Side-chain substitutions in a nanobody directed at CutA

The starting design is a 120-residue nanobody modelled against the archaeal divalent-cation tolerance protein CutA. Its CDR3 lies along strands and an adjoining loop of the target, while CDR1 and CDR2 meet a helix and nearby loops.

Target sequence: MDKTIWLVQTTLPGNMIEPMIGDWSTDFVRDGLTKCVQRSKITSIYEWEKNIQNSEEWRLQMKVTNEKKDILIKLIKEKHPYDLPQIIYWKVETTSDYARWVEE

Starting nanobody: QLQLQESGPGLVKPSETLSLTCTVSGGSISIKYKFWGWIRQPPGKGLEWIGHILFFDYTEYNPSLENRVTISVDTSKNQFSLKLSSVTAADTAVYYCARVISLPYFFGHRGQGTLVTVSS

A model of the two together, with the target as the first chain:
């Protein structure tokens, strides 16, 4: 049993309220791409037009199989509020029962 | 390819309402979760965020302008609009409709821009 899966992470604008986050996330679960979408509130510091911005965002994390990773990433891009969204991913180790559940 | 084009009067009298329309081509404004925004650049100054709209009716405006600004969407015309009431000479600027690129208030220049002058 493979004990590795992918974690895929993106961000959404902090001014999206909970019902919007829920609506945005539901398709990934309904389509069987991930079993669970987890979110947390974060703050981002960056420069725009020579001014430092300090903005709220939502960080979303999804666990996904290697088979479904590219499909998930494509759908994230298609639905994303940003034209060039942050989408990052890496392999993670997990327990064999949890990996089996993600694969189901 | 998605293209944005601003239109509207280039001259507005003080105390009147500035009204601009952004026509979207090469894509649909009906796509859920996309942000549609307005920014402006006064002469000799940097870009200023005016506001944006998503879900066709959920808006967020720059606090310095929020009591004078309205952004709305007309899906039948594939357009969104800006109204800024009670203008003064300080509202003279090049106005752009724009998209959010990679971070919440990281607006790119999407149209060519339109100069609006507030003058008697």
């Amino acid at each position: 049993m493979d004990k590795t899966i992918w974690l895929v992470q993106t961000t959404l604008p902090g001014n999206m309220i909970e019902p919007m986050i829920g609506d945005w996330s539901t398709d990934f679960v309904r389509d069987g791409l991930t079993k669970c979408v987890q979110r947390s509130k974060i703050t981002s510091i960056y420069e725009w037009e020579k001014n430092i911005q300090n903005s709220e965002e939502w960080r979303l994390q999804m666990k996904v199989t290697n088979e479904k990773k590219d499909i998930l990433i494509k759908l994230i891009k298609e639905k994303h509020p940003y034209d060039l969204p942050q989408i990052i991913y890496w392999k993670v180790e997990t327990t064999s029962d949890y990996a089996r559940w993600v694969e189901e | 390819q998605l293209q944005l084009q601003e239109s509207g009067p280039g001259l507005v009298k003080p105390s009147e309402t500035l009204s601009l329309t952004c026509t979207v081509s090469g894509g649909s404004i009906s796509i859920k979760y996309k942000f549609w925004g307005w920014i402006r650049q006064p002469p000799g100054k940097g870009l200023e965020w005016i506001g944006h709209i998503l879900f066709f009716d959920y808006t967020e405006y720059n606090p310095s302008l929020e009591n004078r600004v309205t952004i709305s969407v007309d899906t039948s015309k594939n357009q969104f609009s800006l109204k800024l009431s009670s203008v003064t000479a300080a509202d003279t600027a090049v106005y752009y409709c724009a998209r959010v690129i990679s971070l919440p208030y990281f607006f790119g220049h999407r149209g060519q821009g339109t100069l609006v002058t507030v003058s008697s």

Residues are numbered sequentially along each chain, not by an antibody scheme. CDR3 covers target Y46, W48 and Y82 and pairs with the backbone of target D83 and L84. CDR1 reaches target D23 and H80, and CDR2 rests on target N15 and M20. All structures and binding effects are computer predictions, not measurements. Each round modifies the parent, the best design up to that point.

Round 1. E60→L replaces a CDR2 glutamate that packs against target N15 and hydrogen-bonds to it. The variant is inferior by the score. It has no reliable pose, perhaps because leucine offers nothing polar to the asparagine's amide.

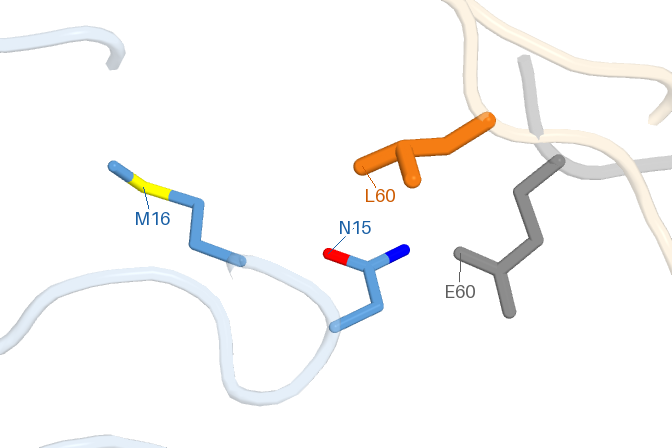
E60→L near target N15 and M16, with the old side chain gray, the new one orange and target residues blue. Here and below, any dashes link polar atoms that lie close in one sampled model; only those that persist from model to model count as bonds in the text.

Round 2. Y58→H + P104→L alters a tyrosine touching target M20 and the N15 backbone, and a CDR3 proline seated on target Y46, S55 and E57. The pair is expected to reduce affinity greatly. No dependable complex emerges, and the two effects cannot be separated.

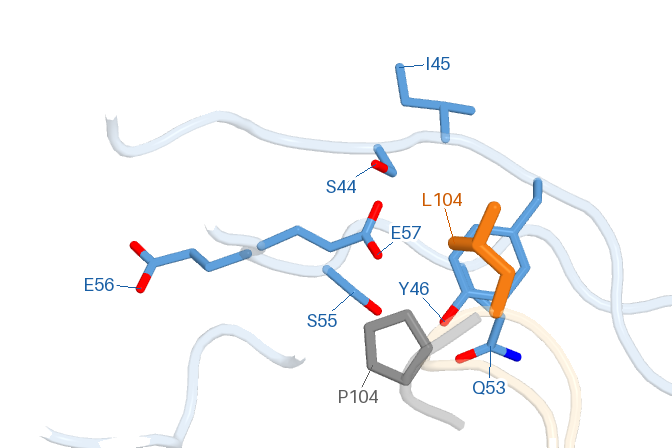
P104→L overlaid on the parent's pose, near target Y46, S55 and E57.

Round 3. P104→Y changes only the proline on target Y46, S55 and E57. By the score, the result is far inferior. The binder cannot be placed with confidence, which suggests that this site needs proline's compactness, its backbone constraint, or both.

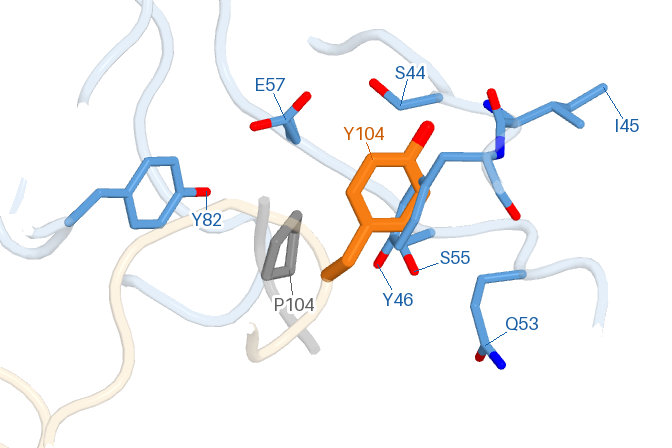
P104→Y overlaid on the parent's pose, beside target Y46, S55 and E57.

Round 4. D57→V + F106→Y changes a CDR2 aspartate with no stable target contact and a CDR3 ring lying against target Y46 and W48. This variant is expected to enhance affinity greatly and becomes the parent. Y106 keeps the same partners, V57 finds no lasting one, and framework L47 gains a backbone hydrogen bond to target E49. Removing a negative charge near an acidic target may help, but the contacts do not explain so large a gain or assign it to either substitution.

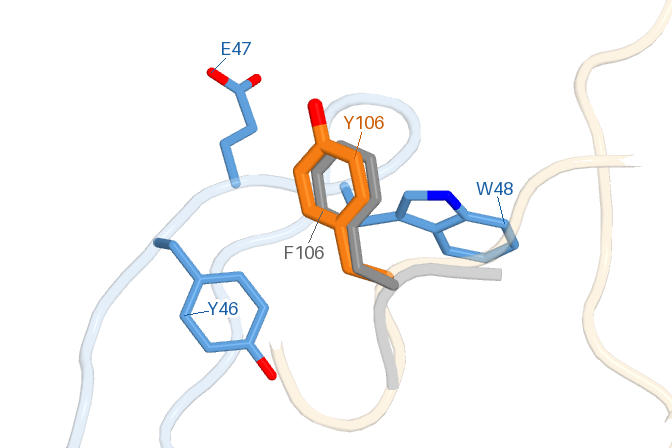
F106→Y beside target Y46, E47 and W48.

Round 5. R99→Y + F107→N replaces the arginine salt-bridged to target D83 and a phenylalanine that meets target W48 through packing and a backbone hydrogen bond. The variant is far inferior by the score. Its placement is uncertain, plausibly because a charge pair and an aromatic contact disappear together.

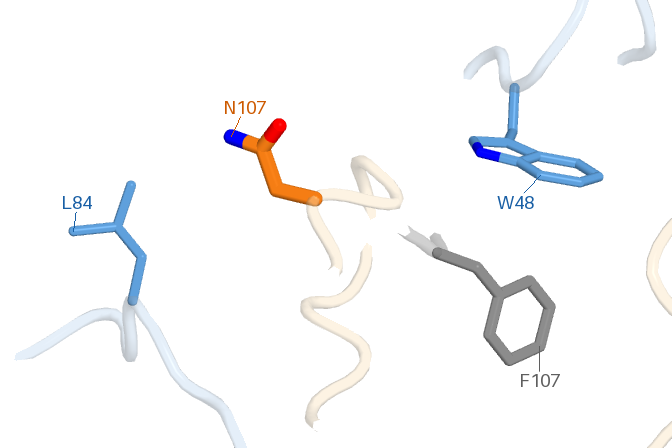
F107→N overlaid on the parent's pose, near target W48 and L84.

Round 6. Y33→T + L103→W changes a CDR1 tyrosine that contacts target M16, D23 and W24, and a leucine resting on target Y46. Predicted affinity falls sharply, and no trustworthy pose results. Threonine may be too short to reach the helix, or tryptophan too bulky for the leucine's place.

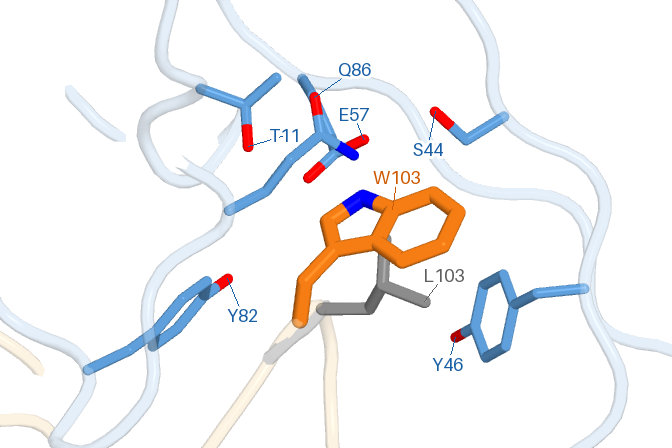
L103→W among target Y46, E57 and Y82.

Round 7. Y58→L + P104→L replaces the tyrosine on target M20 and the proline, which in this parent touches target S55, E57 and Y82 and makes a backbone hydrogen bond to target Y46. The combination is far inferior by the score. Its binding mode is unresolved; round 3 makes loss of the proline the likelier cause.

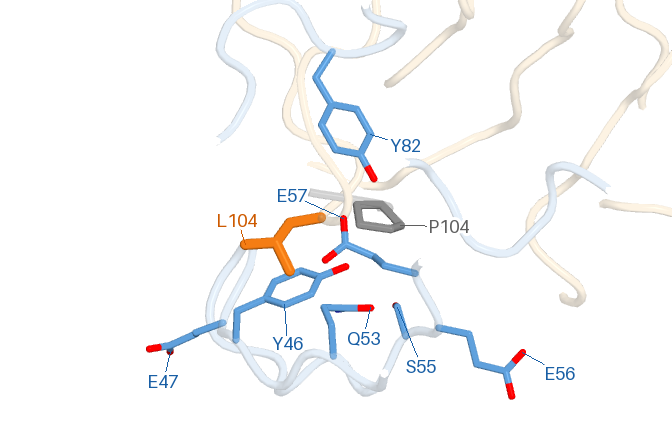
P104→L overlaid on the parent's pose, near target S55, E57 and Y82.

Round 8. I101→A + L103→P alters an isoleucine whose backbone pairs with target D83 and L84, and the leucine on target Y46. Together they are expected to reduce affinity substantially. No clear pose is found. Proline lacks an amide hydrogen and may distort CDR3, although the shortened side chain at 101 could also contribute.

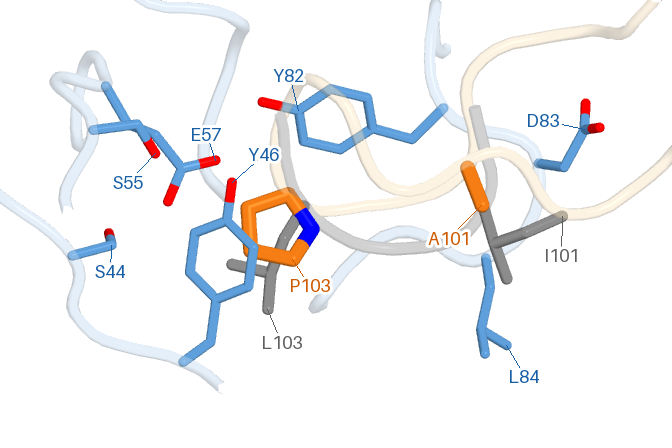
I101→A + L103→P near target Y46, D83 and L84.

Round 9. L103→P + Y106→S changes two residues that touch target Y46, the second also meeting target W48. The score places this variant far below the parent, and the model settles on no reliable arrangement. Losing hydrophobic cover over the target's aromatic rings is a plausible reason.

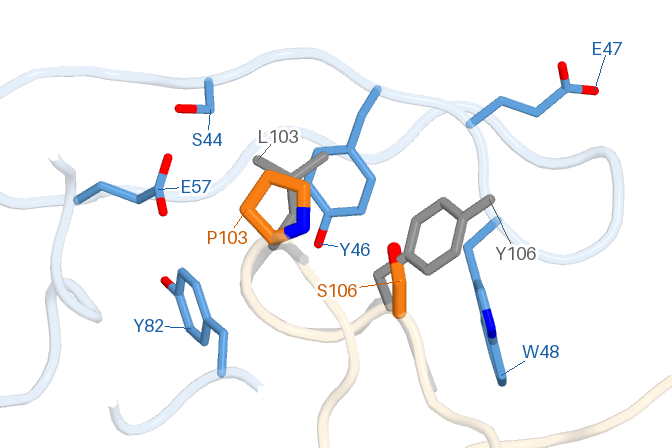
L103→P + Y106→S near target Y46 and W48.

Round 10. K34→T + V100→L replaces a lysine hydrogen-bonded to the backbone of target H80, and a valine that touches target Y82 and pairs with the D83 backbone. The variant is far inferior by the score. L100 preserves the valine's contacts, but T34 has no steady partner, and F107 loses its hydrogen bond to target W48. Extra packing by binder Y33 and F35 does not compensate. The pattern points toward the lysine without isolating it.

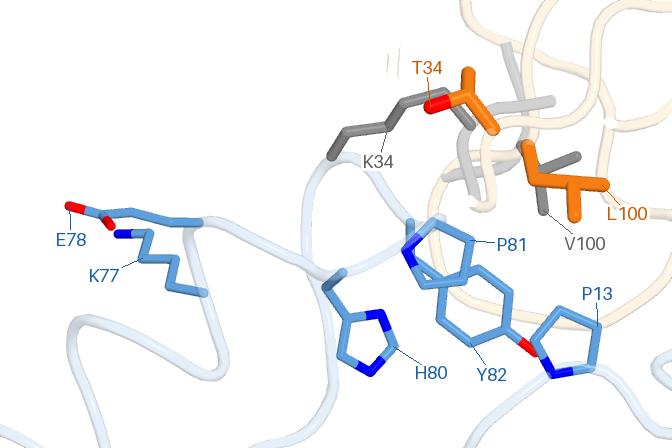
K34→T + V100→L near target H80, P81 and Y82.

Round 11. F55→Y + Y58→G changes two CDR2 aromatics that lean on target M20. The pair is superior by the score and is carried forward. Neither new residue holds a target contact, and E60 loses its bond to target N15. However, Y33 now reaches target M20, K34 adds a hydrogen bond to the backbone of target E78, and F35 meets target Y82. A less bulky CDR2 may let CDR1 settle more closely.

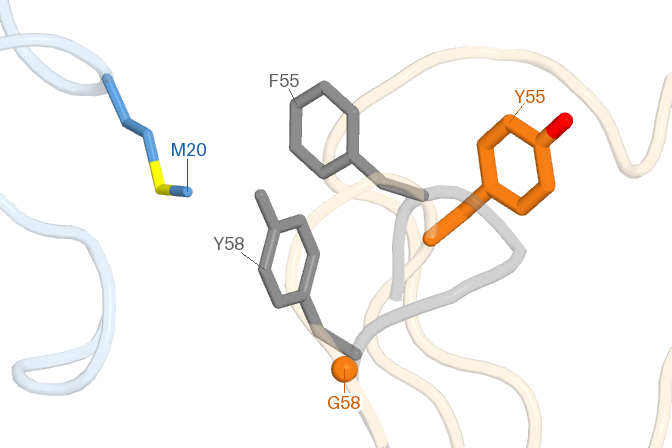
F55→Y + Y58→G near target M20.

Round 12. P104→V + Y105→I replaces the proline on target S55, E57 and Y82, and a tyrosine that lies on target Q53 and S55 with its backbone bonded to target Y46. This is expected to reduce affinity markedly. The complex is poorly defined, possibly because adjacent β-branched residues disfavor the loop's bound shape.

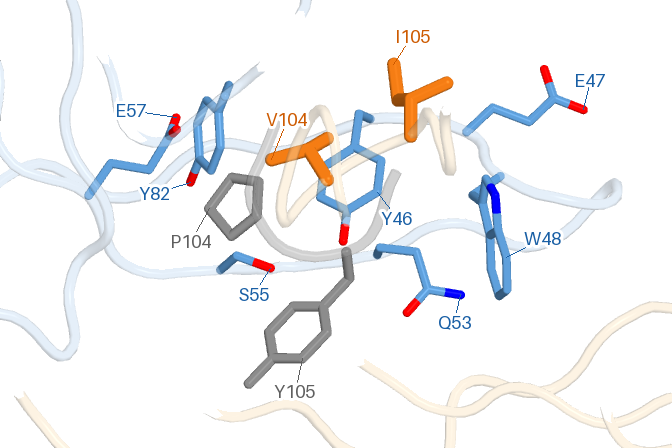
P104→V + Y105→I near target Y46, Q53 and S55.

Round 13. I101→L exchanges isomers at a position that packs against target L84 and pairs with the backbone of target D83 and L84. Predicted affinity is essentially unchanged, and the parent is retained. Leucine makes the same contacts, as seems reasonable where the hydrogen bonds belong to the main chain.

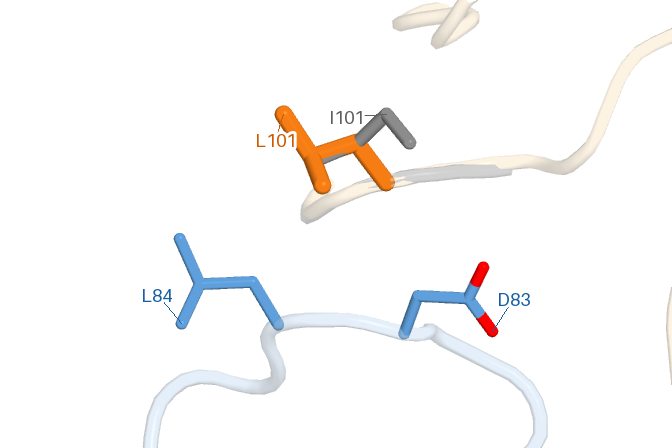
I101→L beside target D83 and L84.

Round 14. F35→Y + L54→H alters a phenylalanine set against target P13, P81 and Y82, and a leucine that also touches target P13. The result is inferior by the score. Y35 gains a hydrogen bond to target N15 but leaves Y82, H54 has no persistent contact, and K34 loses its bond to target E78. This proline-lined patch appears to prefer nonpolar partners.

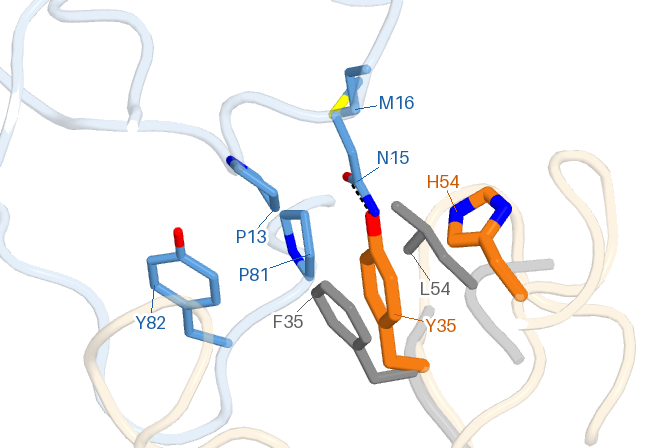
F35→Y + L54→H near target P13, N15 and P81.

Round 15. K34→Y replaces the lysine that hydrogen-bonds to the backbone of target E78 and H80. This substitution alone is expected to reduce affinity greatly, and it yields no credible pose. A flexible chain ending in an ammonium group probably suits the carbonyls at this helix end as a rigid phenol cannot.

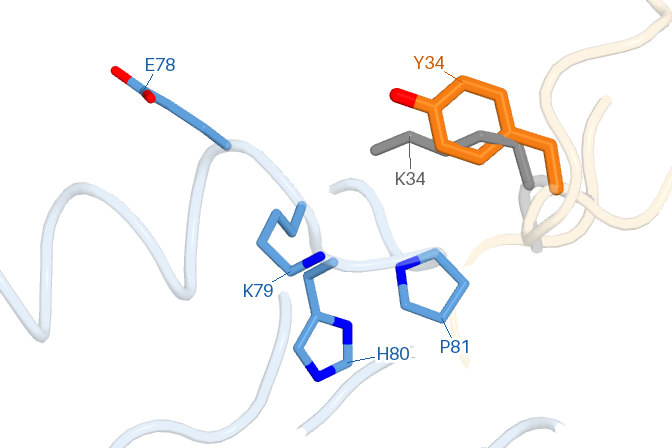
K34→Y near target E78, K79 and H80.

Round 16. P104→G removes the ring that sits on target S55, E57 and Y82. The variant is far inferior by the score. Glycine only grazes target Y46 and W48, and framework L47 loses its contacts with target W48 and E49. Since both a smaller and a larger residue fare badly, crowding alone is an unlikely explanation; proline's shape and rigidity probably matter.

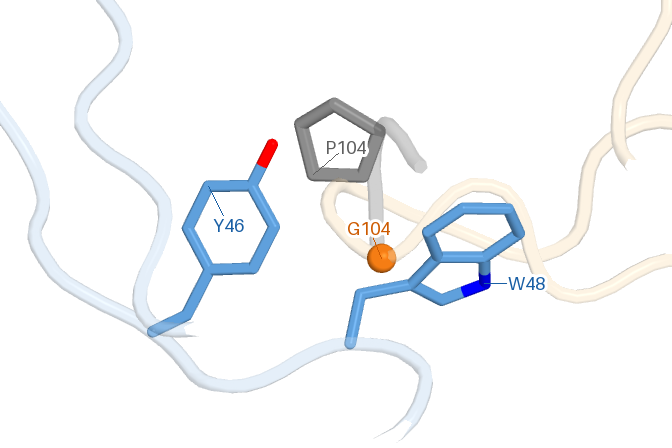
P104→G near target Y46 and W48, with the parent overlaid on the variant's pose.

Round 17. P104→Y + Y105→D changes the same proline and the tyrosine covering target Q53 and S55. A large reduction in affinity is expected, with no well-defined complex. P104→Y was damaging by itself in round 3, so little can be concluded about the aspartate.

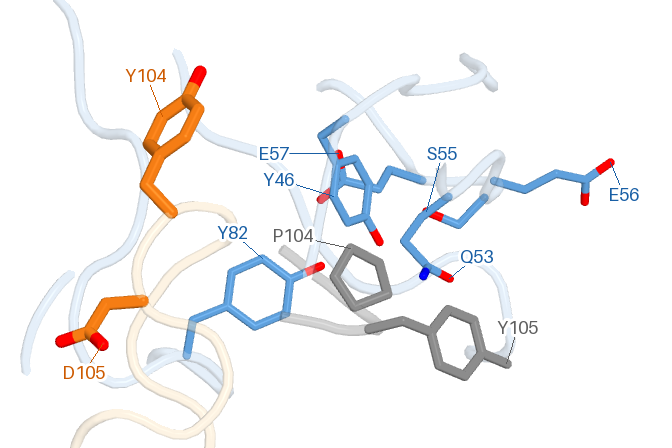
P104→Y + Y105→D overlaid on the parent's pose, near target Q53, S55 and E57.

Round 18. K34→N + L54→I replaces the lysine bridging target E78 and H80 and the leucine on target P13. By the score, the pair is far inferior. I54 keeps the leucine's contact, whereas N34 merely brushes target H80 and P81, and framework R110 loses a salt bridge to target D83. Asparagine, like threonine, probably lacks the reach and charge needed at 34.

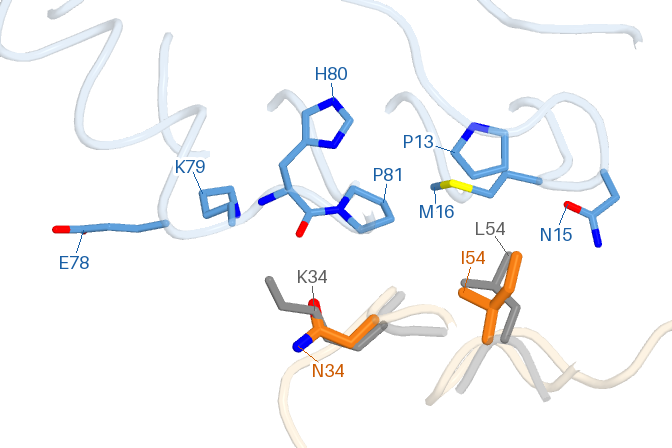
K34→N + L54→I near target P13, E78 and H80.

Round 19. F56→G removes a CDR2 ring that makes only glancing contact with target M20. The substitution is expected to enhance affinity and is kept. Glycine is just as marginal at the interface, so the contacts do not account for the gain; added backbone freedom may ease the CDR2 turn.

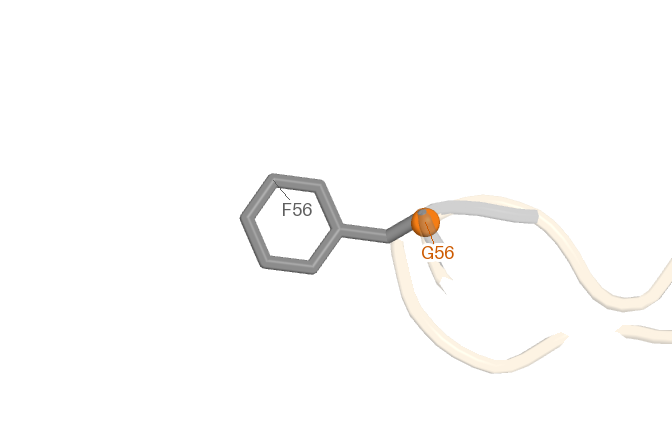
F56→G, with no target residue close enough to be drawn.

The best design carries F55→Y + F56→G + D57→V + Y58→G + F106→Y. It is far superior to the start by the score, and its interface is predicted with confidence.

Final nanobody: QLQLQESGPGLVKPSETLSLTCTVSGGSISIKYKFWGWIRQPPGKGLEWIGHILYGVGTEYNPSLENRVTISVDTSKNQFSLKLSSVTAADTAVYYCARVISLPYYFGHRGQGTLVTVSS

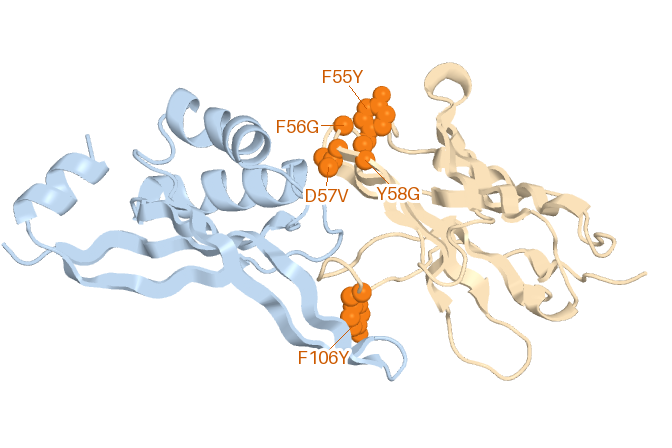
The final complex, with the target pale blue, the binder pale orange and side chains that differ from the start as orange spheres.

Against CutA, the predictions favor an interface carried by CDR3 and CDR1. In CDR3 they favor proline at 104, leucine at 103 and aromatic residues at 105 to 107, spread over the strands bearing target Y46, W48 and S55. Binder R99 supplies a positive charge for target D83, while aliphatic residues at 100 and 101 pair with that loop's backbone, with isoleucine or leucine serving at 101. In CDR1 they favor lysine at 34 for the backbone of target E78 and H80, tyrosine at 33 against the helix, and phenylalanine at 35 on target P13 and P81. Single substitutions support P104 and K34 directly; most other preferences rest on paired changes.

In CDR2, the predictions favor less bulk, with glycine at 56 and 58, an aliphatic residue at 54 and valine at 57, which in the final design lies against target N15 and M20. The changes to avoid are replacing binder P104 or K34, putting leucine at 60, and stripping CDR3 of its arginine or its hydrophobic cover.